Interviewer: The target is Tetratricopeptide repeat protein 30: MTAIKDGEYTATIYKLIKDGQYVEAIHILNSQLQKHTKSRAALSLLGYCYYHIQDFTNSAECYEQLTQLHPEVEEYKVYYAQSLYKAGAYPEATKASFVLDNPSSHIKVRRVPSAALKI

The starting nanobody is: QVQLQESGGGLVQAGGSLRLSCAASGRTDSDLNMGWFRQAPGKEREFVTAIRALTGTTNYADSVKGRFTISRDNAKNTAYLQMNSLKPEDTAVYYCAGSNGFLLRNADNYDYWGQGTQVTVSS

Co-folded model of the target and the binder:
Amino acid sequence: MTAIKDGEYTATIYKLIKDGQYVEAIHILNSQLQKHTKSRAALSLLGYCYYHIQDFTNSAECYEQLTQLHPEVEEYKVYYAQSLYKAGAYPEATKASFVLDNPSSHIKVRRVPSAALKI
Amino acid sequence: QVQLQESGGGLVQAGGSLRLSCAASGRTDSDLNMGWFRQAPGKEREFVTAIRALTGTTNYADSVKGRFTISRDNAKNTAYLQMNSLKPEDTAVYYCAGSNGFLLRNADNYDYWGQGTQVTVSS
């Protein structure tokens, strides 16, 4: 159980990410999401952390949920397709790429998700 | 410490229905998420569905959406899988699984597993 106050989770998680401690960040984010299951910030960071440790299946699940919660944010669709591609789920990645609204986003599918994505 | 027991498997004709149960016992937190996976002969175990303990939010594999329904009875610590419009492709051993984590589609996120129950759908 973490001693981090509610208003300080974001700063703590970004510090862990900056220091390369993705597994510890994942642990905190999992706990946070049990209580705040639709948190955009927590889902985005969790997806980013899983991507960085090459757990692309779990990264894809994070971004899938984000695309359902925030269908207006095309970048989540890109990150979802990217995670599926990296996971070797090529039919699913191709299907996810076909729903992109912006042709330039298909080019971005092979790019690394950015931690700078804010809610 | 948590034990999961599946029941309700069997032989059913295509187009038929079957209801699986998964009873959880032992020391469980009220937030143990429950999922179903299946494994057909010669194939890898695949995600079927899951339900979150605290919110009741459900998640389904595309191949079963609209045909399968997961539900939970918190008083009995039991998850149910209602399988309708069964197809021969649904033939598999079905495993109940439990997780304290948030992400539920990856089998590696589940710490507790049942022994499996056979579902056979004849054409």

All structures and changes in binding here are computed, not measured.

What does Arg52Asp+Thr57Ser do in the binder's CDR2?

Designer: Arg52 grazes target Gln65, while binder Thr57 has no stable contact. Predicted affinity is far lower, so the starting design stays. No reliable pose emerges, and neither substitution can be blamed alone.

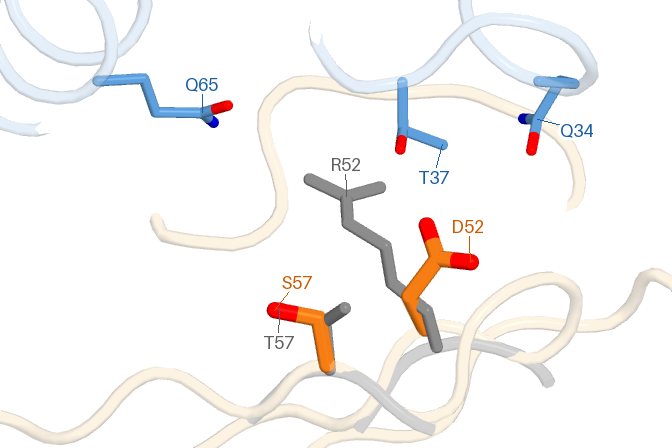
Arg52Asp+Thr57Ser overlaid on the earlier pose, with old side chains gray, new ones orange, and target Gln34, Thr37 and Gln65 blue. In every panel, a dashed line is a polar contact in that particular model; the text counts only contacts that most of the models share.

Interviewer: And Leu103Arg, in CDR3?

Designer: Leu103 nestles among target Leu46, Tyr50, Asn58, Glu61 and Cys62. Arginine is expected to hurt badly, and the mutant cannot be placed with confidence. This partly hydrophobic pocket probably rejects a long, charged side chain.

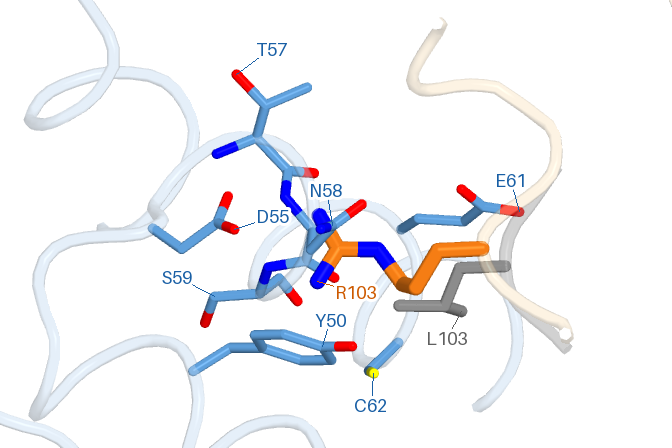
Leu103Arg overlaid on the earlier pose, near target Tyr50, Asn58, Glu61 and Cys62.

Interviewer: What about Gly101His, in the same loop?

Designer: The glycine backbone hydrogen-bonds to target Gln34. Histidine is predicted to strengthen binding greatly, giving the best design so far. It only brushes target Asn30 and Gln34, but binder Asn100 gains a backbone hydrogen bond to target Asn30, and binder Asn106 a hydrogen bond to target Asn58. Replacing flexible glycine may settle the loop.

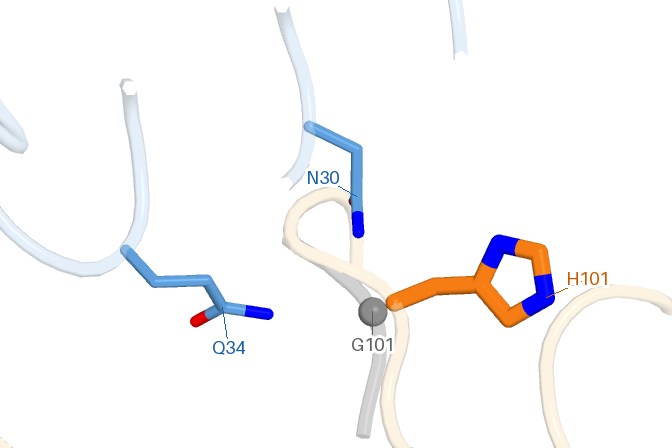
Gly101His beside target Asn30 and Gln34.

Interviewer: Building on that, how does Arg52Tyr fare?

Designer: Arg52 now lightly touches target Gln34, Thr37 and Gln65. Predicted affinity is higher, and tyrosine is kept. It merely skims target Gln34 and Gln65, so the contacts do not explain the gain.

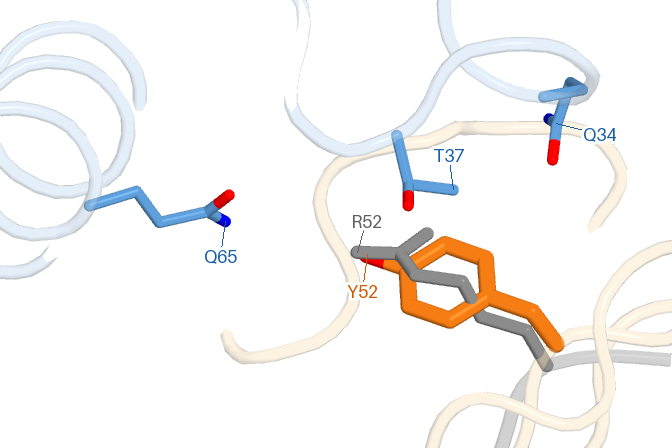
Arg52Tyr with target Gln34, Thr37 and Gln65.

Interviewer: What happens with Phe102Pro, in CDR3?

Designer: Phe102 lies against target Asn30, Leu33, Thr37, Leu43 and Gln65, its backbone hydrogen-bonded to Asn30. Proline is predicted to weaken binding sharply. It retains only target Leu33 and Thr37, and the pose shifts. Binder Tyr52 gains a hydrogen bond to target Gln65, and binder Lys65 a salt bridge to target Glu92, but binder Asn33 and Asn100 lose their hydrogen bonds. Rigid and lacking an amide hydrogen, proline probably disrupts the loop's backbone bonding.

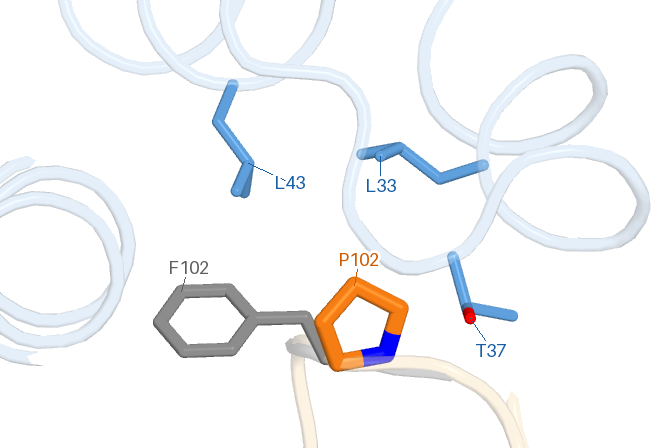
Phe102Pro, with the old binder overlaid on the new pose, near target Leu33, Thr37 and Leu43.

Interviewer: And Thr57Ser+Leu103Met?

Designer: Binder Thr57 grazes target Thr37, and Leu103 occupies its pocket. Together the substitutions are expected to hurt greatly. Serine keeps the light contact, methionine misses target Leu46, and binder Asn100 loses its backbone bond to target Asn30. This pair alone cannot show which substitution matters.

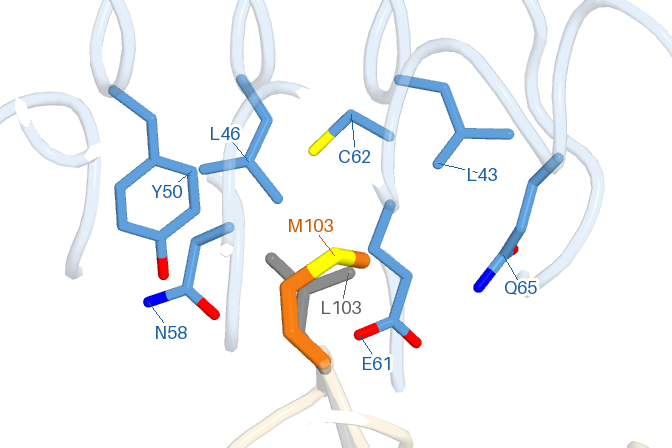
Leu103Met in the double mutant, near target Leu46, Tyr50, Asn58 and Glu61.

Interviewer: What does Leu103Met do by itself?

Designer: Leucine starts with the same pocket contacts, and predicted affinity is again far lower, so methionine suffices for the drop. It loses target Leu46, and binder Phe102 loses target Gln65, although binder Thr57 gains a hydrogen bond to target Thr37. The pocket seems to need leucine's shape as well as its hydrophobicity.

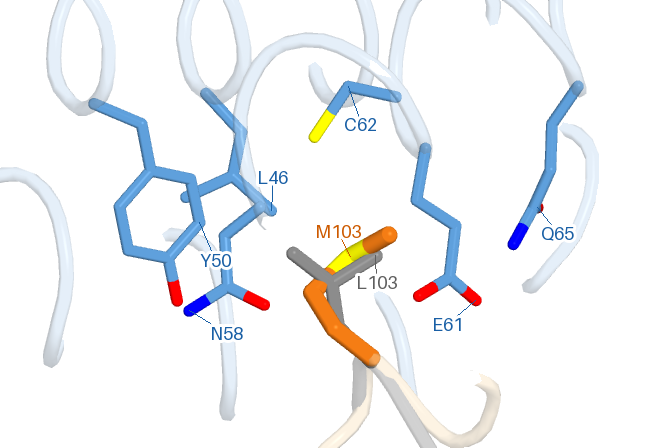
Leu103Met with target Leu46, Tyr50, Cys62 and Gln65.

Interviewer: How about Asn106Phe, further along CDR3?

Designer: Asn106 rests on target Thr57 and hydrogen-bonds to target Asn58. The substitution is predicted to weaken binding. Phenylalanine trades both contacts for packing against target Glu61, and its ring probably suits this polar patch poorly.

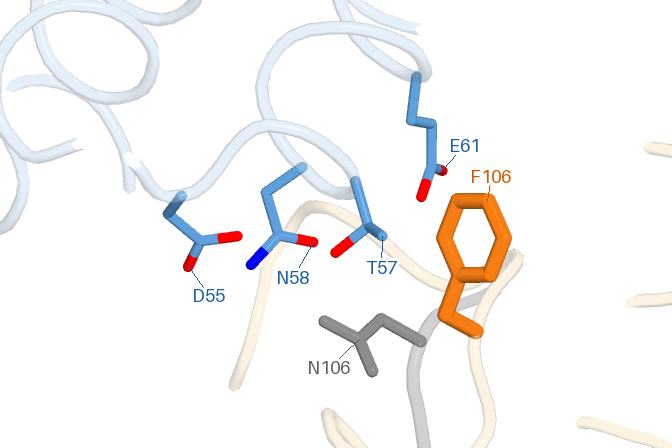
Asn106Phe near target Asp55, Thr57, Asn58 and Glu61.

Interviewer: And Asn106Arg?

Designer: Compared with asparagine on target Thr57 and Asn58, arginine is expected to hurt. Yet it keeps both contacts and adds a salt bridge to target Asp55, while binder Thr57 gains a hydrogen bond to target Thr37. The contacts leave the loss unexplained, though immobilizing a long side chain may be costly.

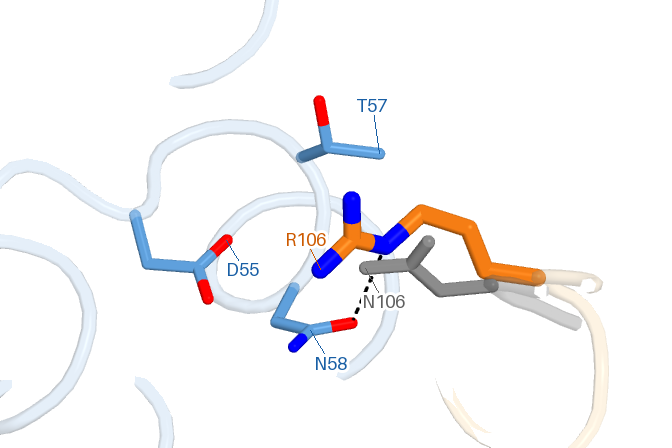
Asn106Arg beside target Asp55, Thr57 and Asn58.

Interviewer: What comes of Thr28Ile+Phe102Val?

Designer: Thr28, in CDR1, has no lasting contact, while Phe102 spans target Asn30, Leu33, Thr37, Leu43 and Gln65. The pair is expected to help and becomes the best design so far. Ile28 also lacks a stable contact. Val102 keeps the backbone bond and sits against target Asn30, Leu33 and Gln34. Binder Thr55 now meets target Lys35, binder Thr57 hydrogen-bonds to target Thr37, and the binder's Asn106 gains a backbone bond to target Glu61. A smaller residue may let the loops settle closer, but neither substitution is tested alone.

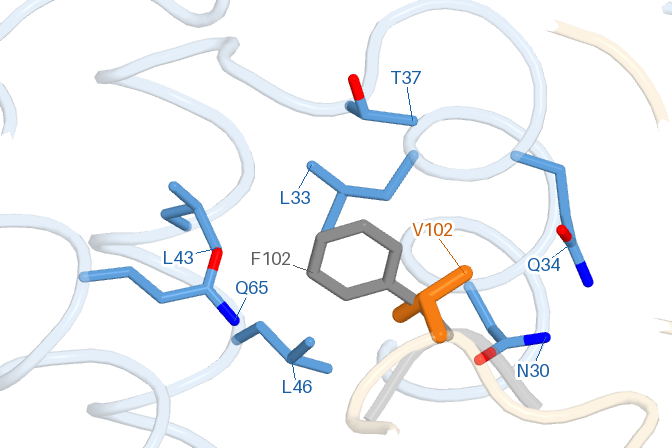
Phe102Val with target Asn30, Leu33, Gln34 and their neighbors.

Interviewer: From there, what does Asp31Asn do in CDR1?

Designer: Asp31 just brushes target Gln34. Predicted affinity is lower with asparagine. The faint contact persists, so the contacts offer no clear cause.

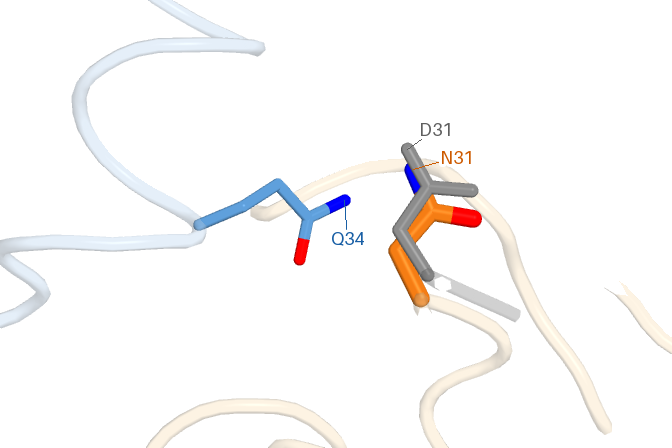
Asp31Asn beside target Gln34.

Interviewer: And Val102Pro+Asn106Arg?

Designer: Val102 contacts target Asn30, Leu33 and Gln34, and Asn106 contacts target Thr57, Asn58 and Glu61. This combination is predicted to weaken binding. The binder adopts a different pose, with proline on target Leu33 and Thr37 and arginine on target Asn30. Both positions lose their hydrogen bonds, so either could contribute.

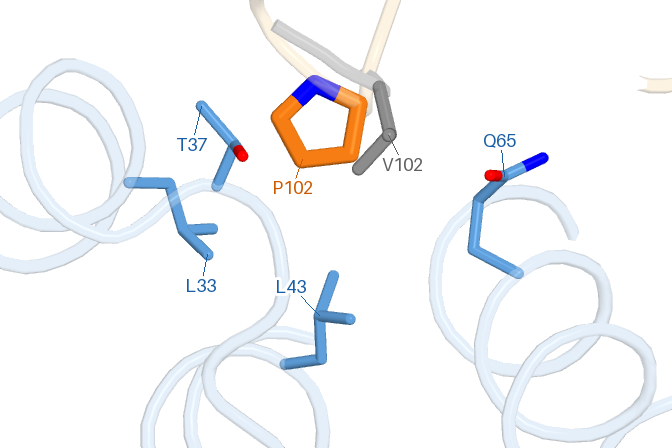
Val102Pro, with the old binder overlaid on the new pose, near target Leu33, Thr37, Leu43 and Gln65.

Interviewer: How does Leu103Met behave with Val102 beside it?

Designer: Leucine still touches target Leu46, Tyr50, Asn58, Glu61 and Cys62. Methionine gives much lower predicted affinity, this time without a dependable pose. Its unbranched, flexible chain presumably remains a poor fit.

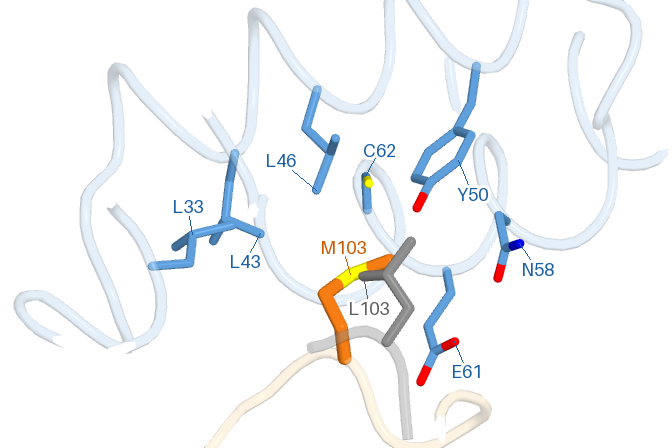
Leu103Met near target Leu33, Leu46, Tyr50 and Cys62.

Interviewer: What about Val102Ile?

Designer: Valine sits against target Asn30, Leu33 and Gln34, with its backbone bond to Asn30. Isoleucine is expected to hurt. Those contacts survive and binder His101 gains a hydrogen bond to target Tyr50, but binder Asn106 loses its packing against target Thr57. The extra bulk may nudge the loop.

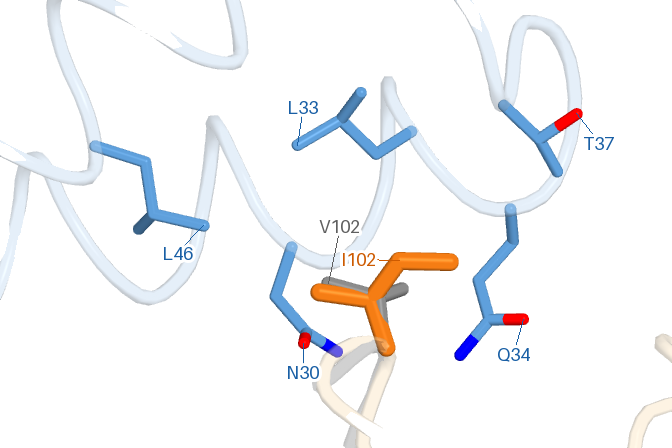
Val102Ile with target Asn30, Leu33, Gln34, Thr37 and Leu46.

Interviewer: And Leu104Ile, also in CDR3?

Designer: Leu104 makes a backbone hydrogen bond to target Glu61. With isoleucine, predicted affinity is far lower. The bond remains, so the contacts do not account for this. Branching next to the backbone might strain the loop.

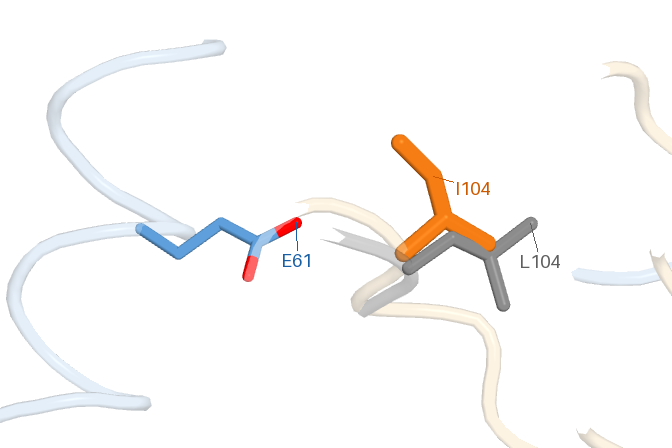
Leu104Ile beside target Glu61.

Interviewer: What does Leu103Val do?

Designer: Leucine reaches into the pocket around target Leu46, Tyr50 and Cys62. Valine is predicted to weaken binding severely, and no trustworthy pose results. It is probably too short to fill the space.

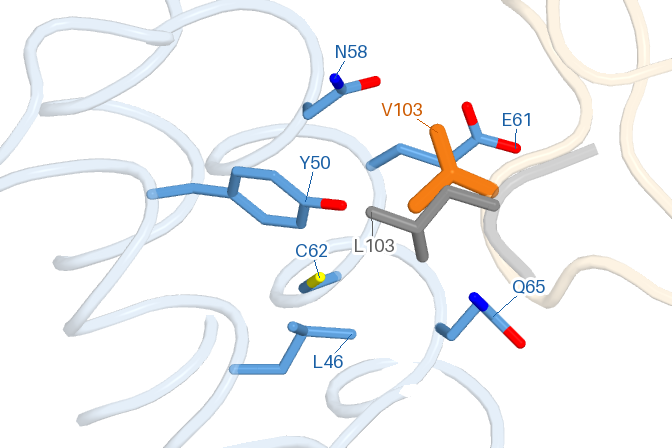
Leu103Val near target Leu46, Tyr50, Asn58 and Cys62.

Interviewer: And Asp31Leu?

Designer: Aspartate makes its glancing contact with target Gln34. Leucine is expected to hurt, and it has no stable contact. Both replacements tried here remove a negative charge, which may matter in ways direct contacts do not show.

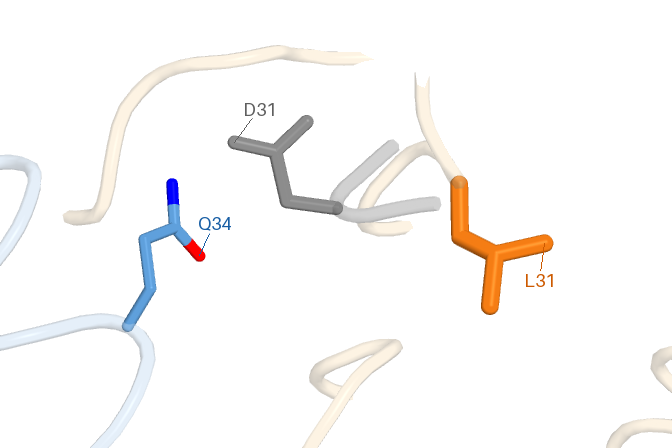
Asp31Leu with target Gln34.

Interviewer: Which design is best overall?

Designer: It carries Thr28Ile+Arg52Tyr+Gly101His+Phe102Val, with a confidently modelled interface and far higher predicted affinity than the start: QVQLQESGGGLVQAGGSLRLSCAASGRIDSDLNMGWFRQAPGKEREFVTAIYALTGTTNYADSVKGRFTISRDNAKNTAYLQMNSLKPEDTAVYYCAGSNHVLLRNADNYDYWGQGTQVTVSS

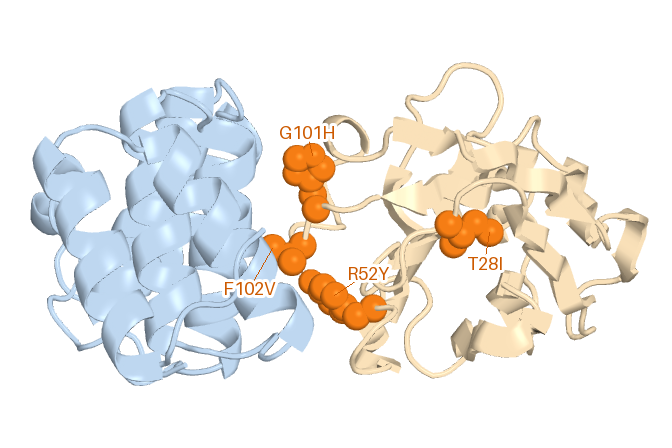
The final complex, with the target pale blue, the binder pale orange and the substituted side chains as orange spheres.

Interviewer: What does this target want from a binder?

Designer: The predictions favor a CDR3 anchored by Leu103 among target Leu46, Tyr50, Asn58, Glu61 and Cys62. Backbone hydrogen bonds flank that anchor, linking binder positions 100 and 102 to target Asn30, and 104 through 106 to target Glu61. Binder Asn106 and Asn109 hydrogen-bond to target Asn58. CDR2 adds packing along target Gln34, Lys35 and Thr37, and binder Asn33 hydrogen-bonds to target Gln34.

In the binder, they favor histidine at 101, tyrosine at 52, leucine at 104, small polar asparagine at 106 and aspartate at 31, plus compact valine at 102, at least alongside Ile28. They disfavor arginine, methionine or valine at 103, proline at 102, isoleucine at 102 or 104, and bulky residues at 106, even one that adds a salt bridge.